Mutating a minibinder against a GST N-terminal domain-containing protein

The target is a GST N-terminal domain-containing protein from Gammaproteobacteria.

Target sequence: MLHWLTSLISKPLRRDPARQRQVDQETSRLALYQFPLCPFCIKVNRVIRKLNLKIEQRNAASDPNWADELQQLGGKLQTPCLKIEQKDGDRWLYESDDIIRYLRQRFATSRDLSKDHIA

Starting binder: NVDDEVYAAAYAAWYLYDEEGNEEALRFYRALVRAVKNGDKKKLKKIYYYFLKFMKKIKKKKL

Structure prediction before any mutation:
Amino acid sequence: MLHWLTSLISKPLRRDPARQRQVDQETSRLALYQFPLCPFCIKVNRVIRKLNLKIEQRNAASDPNWADELQQLGGKLQTPCLKIEQKDGDRWLYESDDIIRYLRQRFATSRDLSKDHIA
Amino acid sequence: NVDDEVYAAAYAAWYLYDEEGNEEALRFYRALVRAVKNGDKKKLKKIYYYFLKFMKKIKKKKL
């Protein structure tokens, strides 16, 4: 259920259904390692919600397996971190501002930002 | 595991502080985080109740 509190302060963008399906397929290859109440993680999740993205949330504060993976494979136990699955190996993108820039560049294109209107 | 209502409240409180400069919202954010950290369910319910009242006041001002 969409929580009414979040709808009062921001509304997710809406895409045409074909573009949204493509976006959802692409974001299925992303995972966000995060501490849910950390302000930097909230900042990233605000953008994720605004851009209407479905990204797996990996709670590194409550699950030591995610914390271990982040340390060993990402290289440092620091959140937020976006894991990006790629054919040549995974990319581990740290720093909230860099994550936000990546998400906007990829998912806030002119096609994504065109308003829902009479087609 | 953070409850959906608590997460939504912390999200909204931080947004109002970070984007709009609402200092009262920052106080709600800090109180919510502390109550979660301490596992204080009774305090969390109380903070959430007052935060809902605060949010209704914010909604009326945005009419």

Every structure and outcome here reflects a computed prediction of the interface, and none is a laboratory measurement.

1. The mutations p.Glu5Ser/p.Leu16Glu are flagged for a predicted loss of affinity. Both lie in binder helix 1, where Glu5 grazes target His3 and Leu16 rests on target Ile9. The variant cannot be placed reliably, but a carboxylate is a plausible misfit beside isoleucine. The starting binder remains the parent, the best design so far.

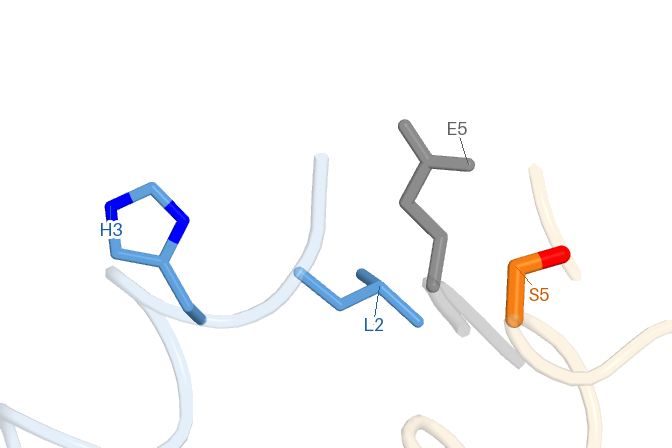
The p.Glu5Ser site beside target Leu2 and His3, with the old side chain gray, the new one orange and target residues blue. Only one of the repeated predictions is pictured each time, with dashes for its possible hydrogen bonds; the text goes by what most predictions agree on, which may be fewer bonds.

2. The p.Ala10Ser/p.Asp18Glu pair is predicted to compromise affinity. In helix 1, Ala10 brushes target Leu37 and Ile42, while Asp18 forms a salt bridge with target Arg46. Serine brings a hydroxyl to nonpolar neighbors, and glutamate extends the charge's reach. Either could matter, as the new geometry is uncertain.

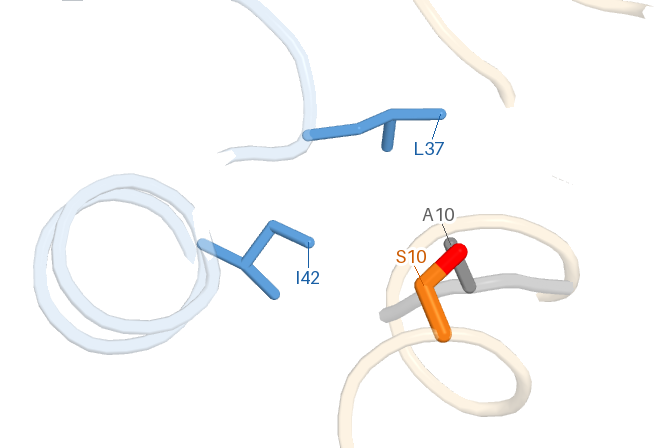
The p.Ala10Ser site with target Leu37 and Ile42.

3. Modeling suggests that, with p.Tyr7His/p.Tyr48Arg, the binder loses affinity. Tyr7 in helix 1 lies against target Pro36; Tyr48 in helix 3 hydrogen-bonds to target His3 and covers target Leu5. No dependable complex emerges. A flexible, charged arginine may be a poor substitute for a ring resting on leucine.

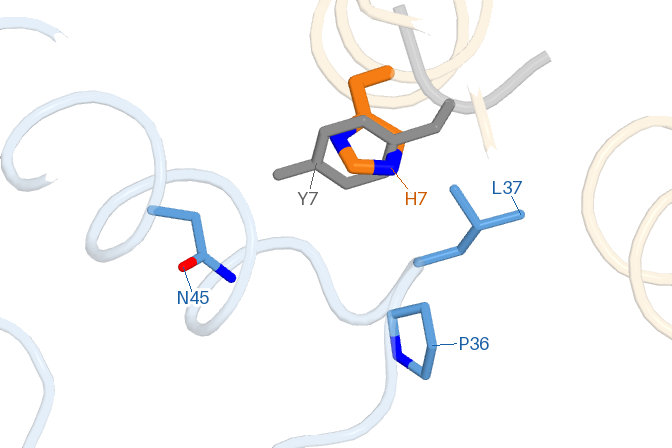
The p.Tyr7His site with target Pro36, Leu37 and Asn45.

4. In the parent, p.Leu16Glu/p.Asp18Ile appears unfavorable to predicted binding. The binding mode is unresolved, but the chemistry suggests a double mismatch: a charge replaces the leucine facing target Ile9, and a hydrocarbon replaces the acid paired with target Arg46.

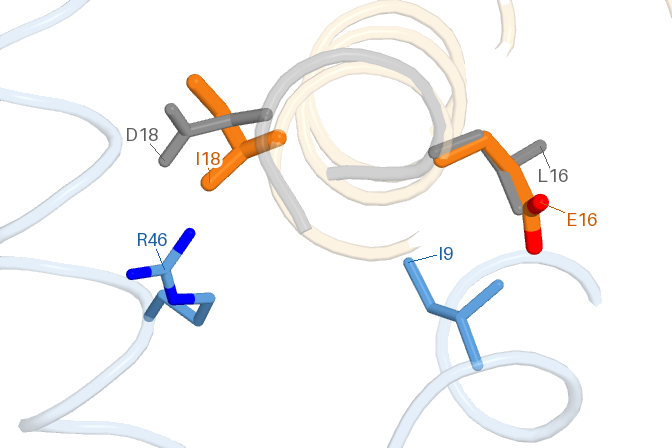
The p.Leu16Glu/p.Asp18Ile variant overlaid on the parent's pose, with target Ile9 and Arg46.

5. The p.Glu5Gln/p.Phe51Tyr substitutions reduce predicted affinity. The first removes a charge near target His3; the second adds a hydroxyl to a helix 3 ring that contacts target Leu5. Both are conservative, yet the placement becomes uncertain, and the contacts do not explain why.

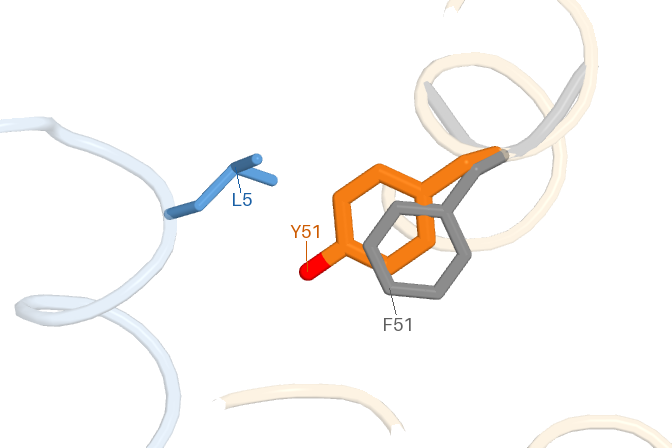
The p.Phe51Tyr variant overlaid on the parent's pose, with target Leu5.

6. The predicted effect of p.Tyr15His/p.Lys62Arg on binding is an improvement. In helix 1, His15 keeps tyrosine's hydrogen bond to the target Ile9 backbone and its packing against target Ile9 and Arg46. In helix 3, Arg62 donates a hydrogen bond to the target Leu8 backbone, where lysine had no stable partner. Binder Glu5 and Ala8 now meet target Leu2, Ala8 leaves target His3, and Asp18 adds packing against target Arg46. The new bond may help, though neither mutation is tested alone. This design becomes the parent.

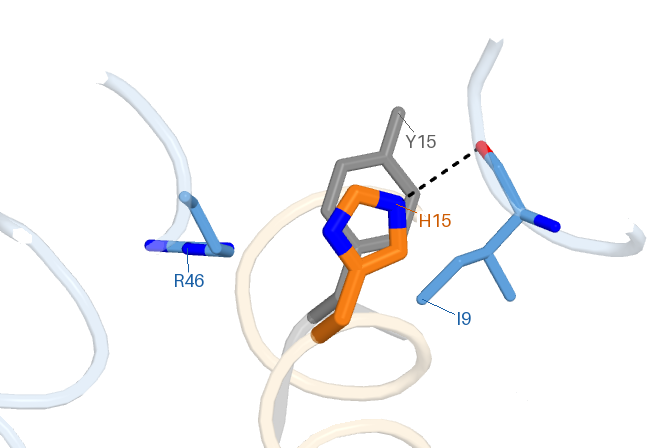
The p.Tyr15His site with target Ile9 and Arg46.

7. The mutations p.Glu5Asp/p.Tyr29Arg/p.Phe51Pro are flagged for a large predicted loss of affinity. In the parent, Glu5 touches target Leu2, Tyr29 in helix 2 hydrogen-bonds to the backbone of target loop residue Leu37, and Phe51 skims target Leu5. The variant finds no convincing orientation. Losing the tyrosine's bond may contribute, and proline, lacking an amide hydrogen, may disrupt helix 3.

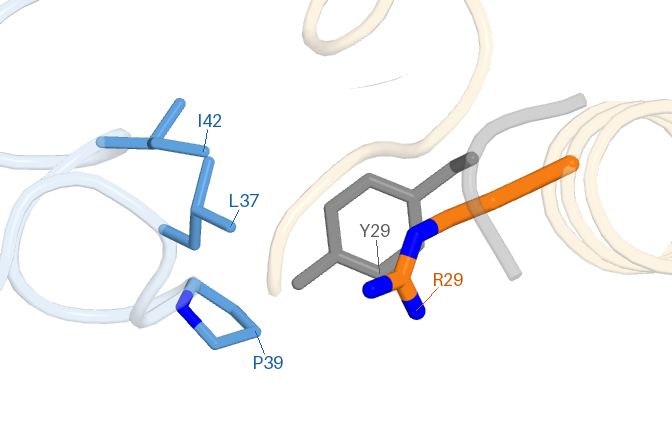
The p.Tyr29Arg variant overlaid on the parent's pose, with target Leu37, Pro39 and Ile42.

8. The p.Val2Ala/p.Tyr29Val pair is expected to compromise affinity severely. Both binder positions engage target Leu37, Val2 from helix 1 by packing and Tyr29 through its hydroxyl. The new contacts are unknown, but valine at 29 has neither the reach nor the donor group to preserve that hydrogen bond.

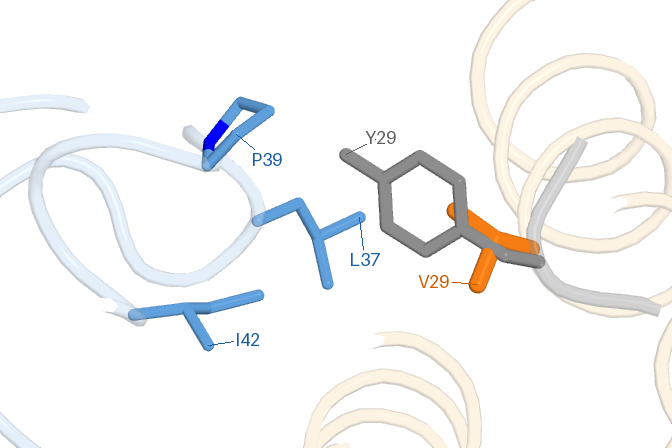
The p.Tyr29Val variant overlaid on the parent's pose, with target Leu37, Pro39 and Ile42.

9. Modeling suggests that, with p.Glu5Arg/p.Ala10Asp, the binder loses much of its affinity. The charge beside target Leu2 is reversed, and an acid replaces the methyl group near target Leu37 and Ile42. The complex is poorly defined. Together with design 2, this hints that position 10 dislikes polar groups, which are costly to strip of water.

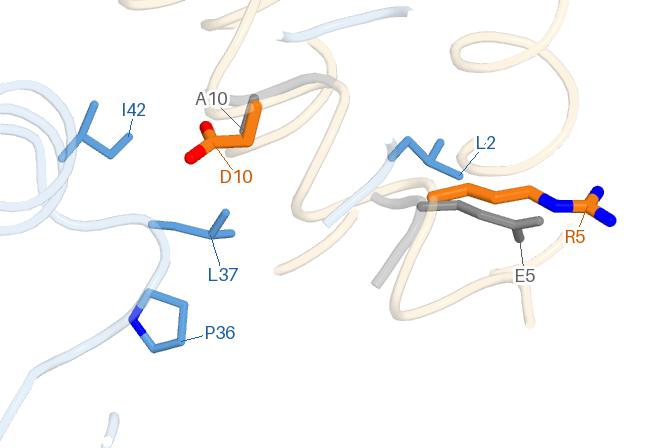
The p.Glu5Arg/p.Ala10Asp variant overlaid on the parent's pose, with target Leu2, Pro36, Leu37 and Ile42.

10. In the parent, p.Leu16Trp/p.Lys59Ile appears unfavorable to predicted binding. Leu16 contacts target Ile9, and Lys59 in helix 3 lies along target Leu8. Both replacements are hydrophobic, yet no reliable arrangement results. Shape may matter here: tryptophan is much bulkier than leucine, and isoleucine is shorter and stiffer than lysine.

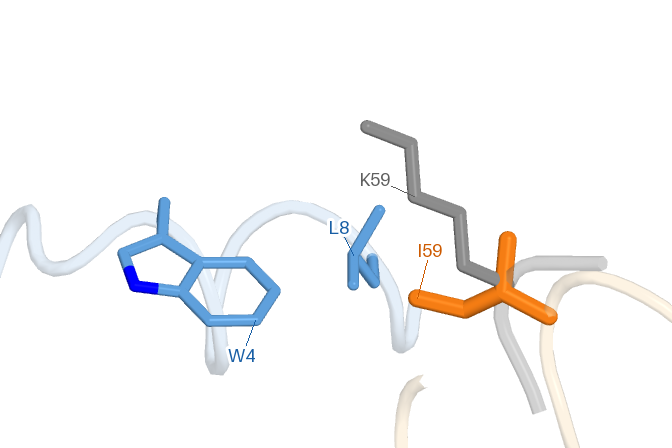
The p.Lys59Ile site with target Trp4 and Leu8.

11. The p.Asn1Thr/p.Phe51Tyr substitutions sharply reduce predicted affinity. Asn1, in the binder's terminal loop, touches target Ser62, while Phe51 only grazes target Leu5. The variant's placement is doubtful, and such modest contacts do not account for the size of the loss, although Tyr51 also features in design 5.

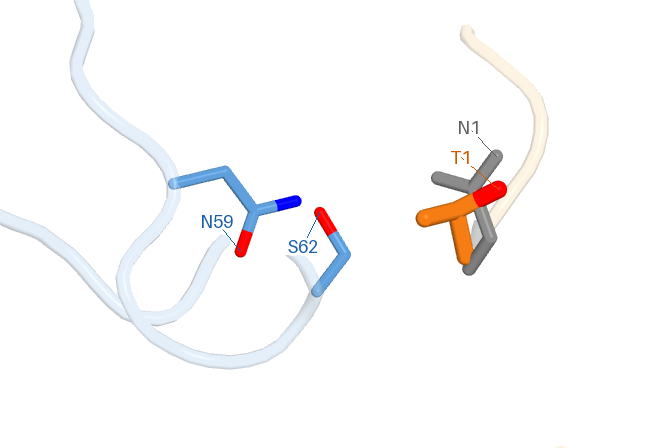
The p.Asn1Thr variant overlaid on the parent's pose, with target Asn59 and Ser62.

12. The predicted effect of p.Glu5Asp/p.Ala9Thr on binding is a reduction. In helix 1, Glu5 meets target Leu2 and Ala9 lightly touches target Leu5. The new interface is unresolved. Aspartate and threonine both favor helices less than the residues they replace, so the cost may lie in the binder's own fold.

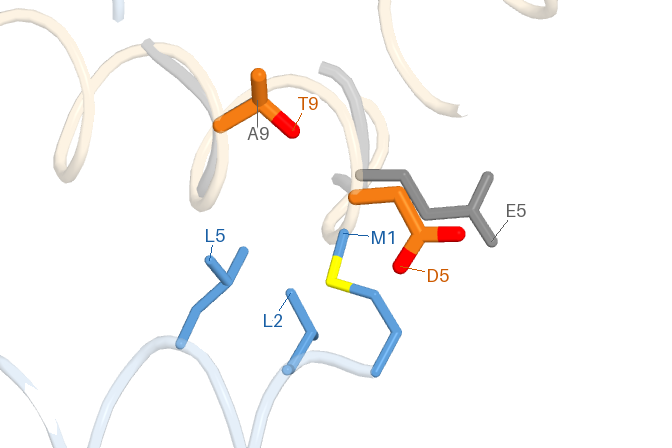
The p.Glu5Asp/p.Ala9Thr sites with target Met1, Leu2 and Leu5.

13. The mutations p.Asp18Arg/p.Tyr48Phe are flagged for a steep predicted loss of affinity. Tyr48, now resting on target Leu2, loses only its hydroxyl, whereas position 18 trades a salt bridge with target Arg46 for a like charge. Repulsion is a reasonable inference, though no trustworthy structure confirms it.

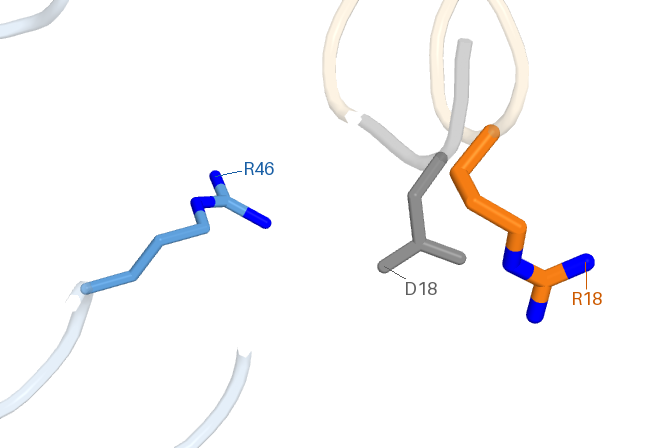
The p.Asp18Arg site with target Arg46.

14. The p.Val2Tyr/p.Asp18Phe pair is predicted to compromise affinity greatly. A large ring replaces the valine against target Leu37, and another replaces the acidic partner of target Arg46. The binding mode is again uncertain. Phenylalanine can stack with arginine, but it cannot supply the opposite charge.

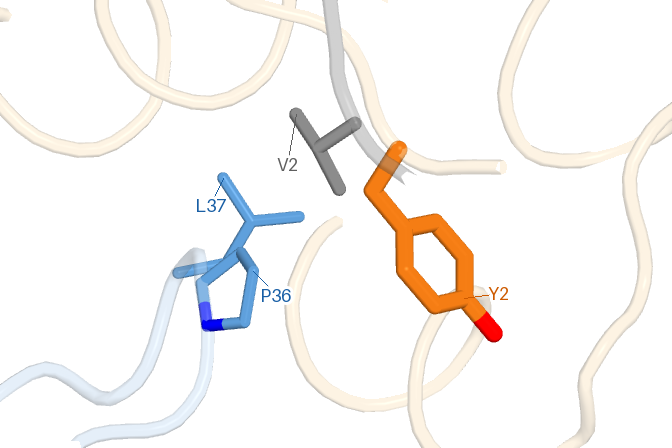
The p.Val2Tyr site with target Pro36 and Leu37.

15. Modeling suggests that, with p.Tyr11Arg/p.Asp18Glu/p.Leu52Gln, the binder loses a great deal of affinity. Tyr11 in helix 1 bridges two target helices, touching Thr6 and Ile9 on one and Asn45 and Arg46 on the other. Leu52 in helix 3 covers target Trp4 and Leu5. No settled complex is found, perhaps because both packing groups become more polar and the acid facing target Arg46 lengthens.

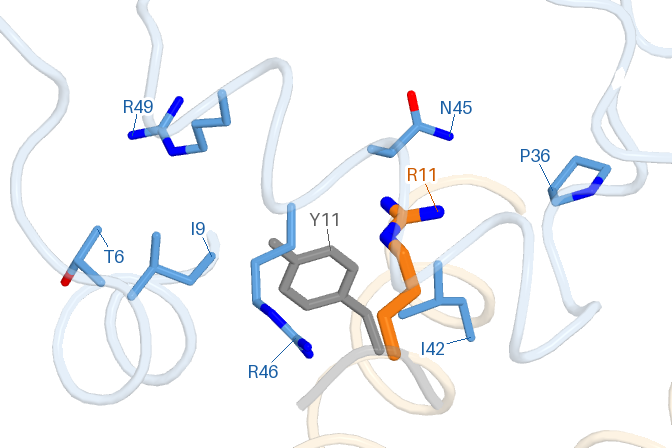
The p.Tyr11Arg site with target Thr6, Ile9, Pro36, Ile42, Asn45, Arg46 and Arg49.

16. In the parent, p.Trp14Tyr/p.His15Thr appears strongly favorable to predicted binding. In helix 1, Tyr14 retains tryptophan's contacts with target Pro39 and Ile42 and adds target Lys43. Thr15 still sits against target Ile9 and Arg46 but gives up the backbone hydrogen bond. Binder Glu19 gains a salt bridge with target Lys50, while Glu5 and Ala8 leave target Leu2. The smaller side chains may jointly let the helix seat better against the basic surface. This design becomes the parent.

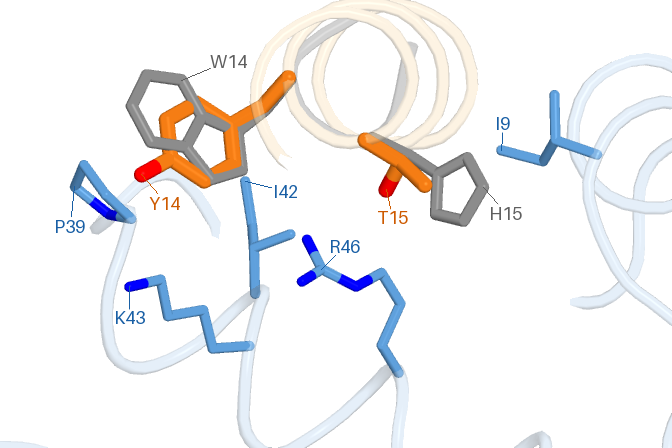
The p.Trp14Tyr/p.His15Thr sites with target Ile9, Pro39, Ile42, Lys43 and Arg46.

17. The p.Asp3Glu/p.Tyr7Ala/p.Lys46Arg substitutions enhance predicted affinity. Binder positions 3 (helix 1) and 46 (helix 3) have no lasting target contact before or after. Tyr7 lay against target Met1 and Pro36, whereas Ala7 merely brushes target Pro36 and Leu37. Binder Val2 also loses target Leu37, and Tyr14 loses target Lys43. The contacts do not explain the gain, though glutamate and alanine may stabilize helix 1. All three mutations enter the parent.

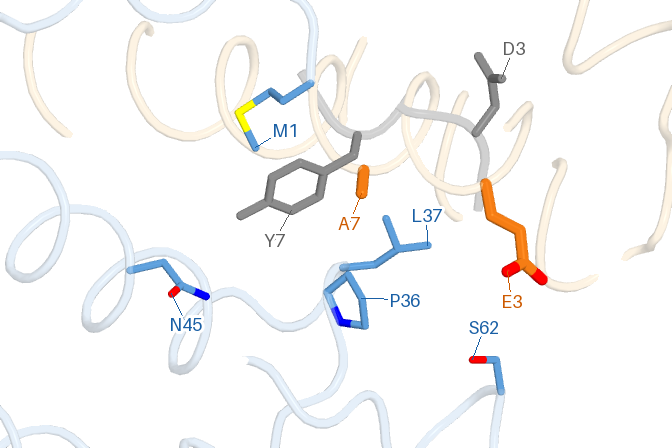
The p.Asp3Glu/p.Tyr7Ala sites with target Met1, Pro36, Leu37, Asn45 and Ser62.

18. The predicted effect of p.Val6Ile/p.Tyr29Gly/p.Met55Arg on binding is a large reduction. Val6 in helix 1 skims target Leu37, Tyr29 bonds to that residue's backbone and contacts target Pro39, and Met55 in helix 3 covers target Trp4 and Leu5. The variant cannot be positioned with confidence. Glycine removes the tyrosine side chain entirely, and arginine brings charge to a hydrophobic patch; both are plausible costs.

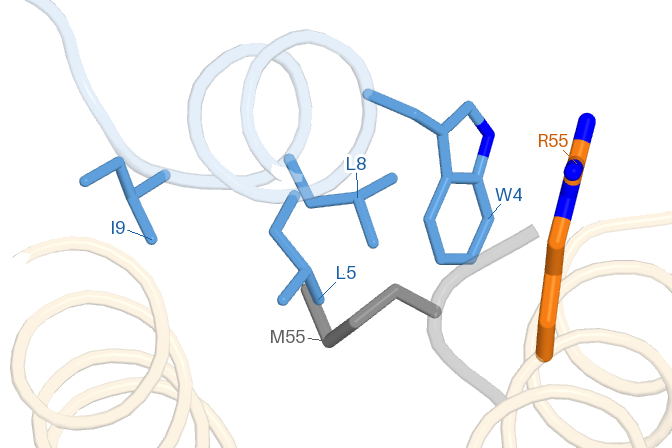
The p.Met55Arg site with target Trp4, Leu5, Leu8 and Ile9.

19. The mutations p.Ala8Glu/p.Ala12Ile are flagged for a large predicted loss of affinity. In helix 1, position 8 shifts from target Met1 to Leu2. Ala12 only grazed target Leu5 and Ile9, while Ile12 presses on both and on target Thr6. Binder Glu19 gains hydrogen bonds to the side chain and backbone of target Ser10, and Lys59 reaches target Trp4. However, Tyr11 loses target Ile9, and Glu19 loses its salt bridge with target Lys50. The added bulk may displace the target's N-terminal helix, trading useful contacts for poorer ones.

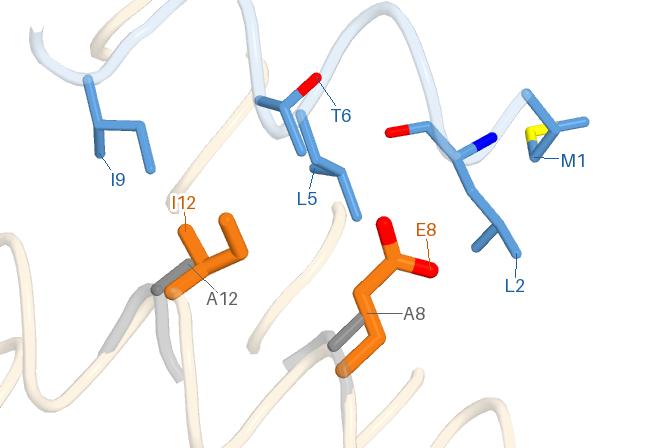
The p.Ala8Glu/p.Ala12Ile sites with target Met1, Leu2, Leu5, Thr6 and Ile9.

Design 17 is the best overall, with a confidently modeled interface and far better predicted binding than the start. It carries p.Asp3Glu/p.Tyr7Ala/p.Trp14Tyr/p.Tyr15Thr/p.Lys46Arg/p.Lys62Arg.

Final binder: NVEDEVAAAAYAAYTLYDEEGNEEALRFYRALVRAVKNGDKKKLKRIYYYFLKFMKKIKKKRL

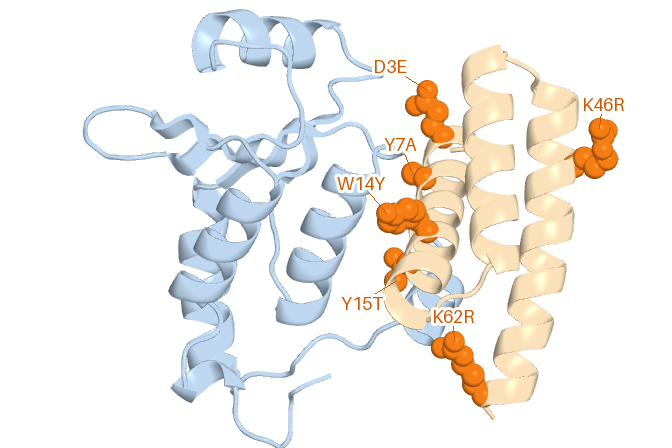
The final complex, with the target pale blue, the binder pale orange and side chains that differ from the start as orange spheres.

The predictions favor nonpolar cover for the target's N-terminal helix: binder Leu52 and Met55 on target Trp4 and Leu5, and binder Leu16 on target Ile9. The binder's Lys56 and Lys59 chains flank target Trp4 and Leu8, and its Arg62 bonds to the target Leu8 backbone.

Against the target's basic helix, they favor binder Asp18 and Glu19 for target Arg46 and Lys50, and a compact Thr15, which hydrogen-bonds to target Arg46 in the final model. Three binder tyrosines fill out the interface: Tyr11 spans both target helices, Tyr14 covers target Pro39 and Ile42, and Tyr29 bonds to the backbone of target Leu37, whose side chain meets binder Val36.

Since mutations always come in combination, the warnings are inferences. The predictions disfavor replacing binder Asp18 or Tyr29, adding polar groups at binder positions 10, 16, 51, 52 or 55, and enlarging Ala8 and Ala12 together. A close fit appears to count for more than additional contacts.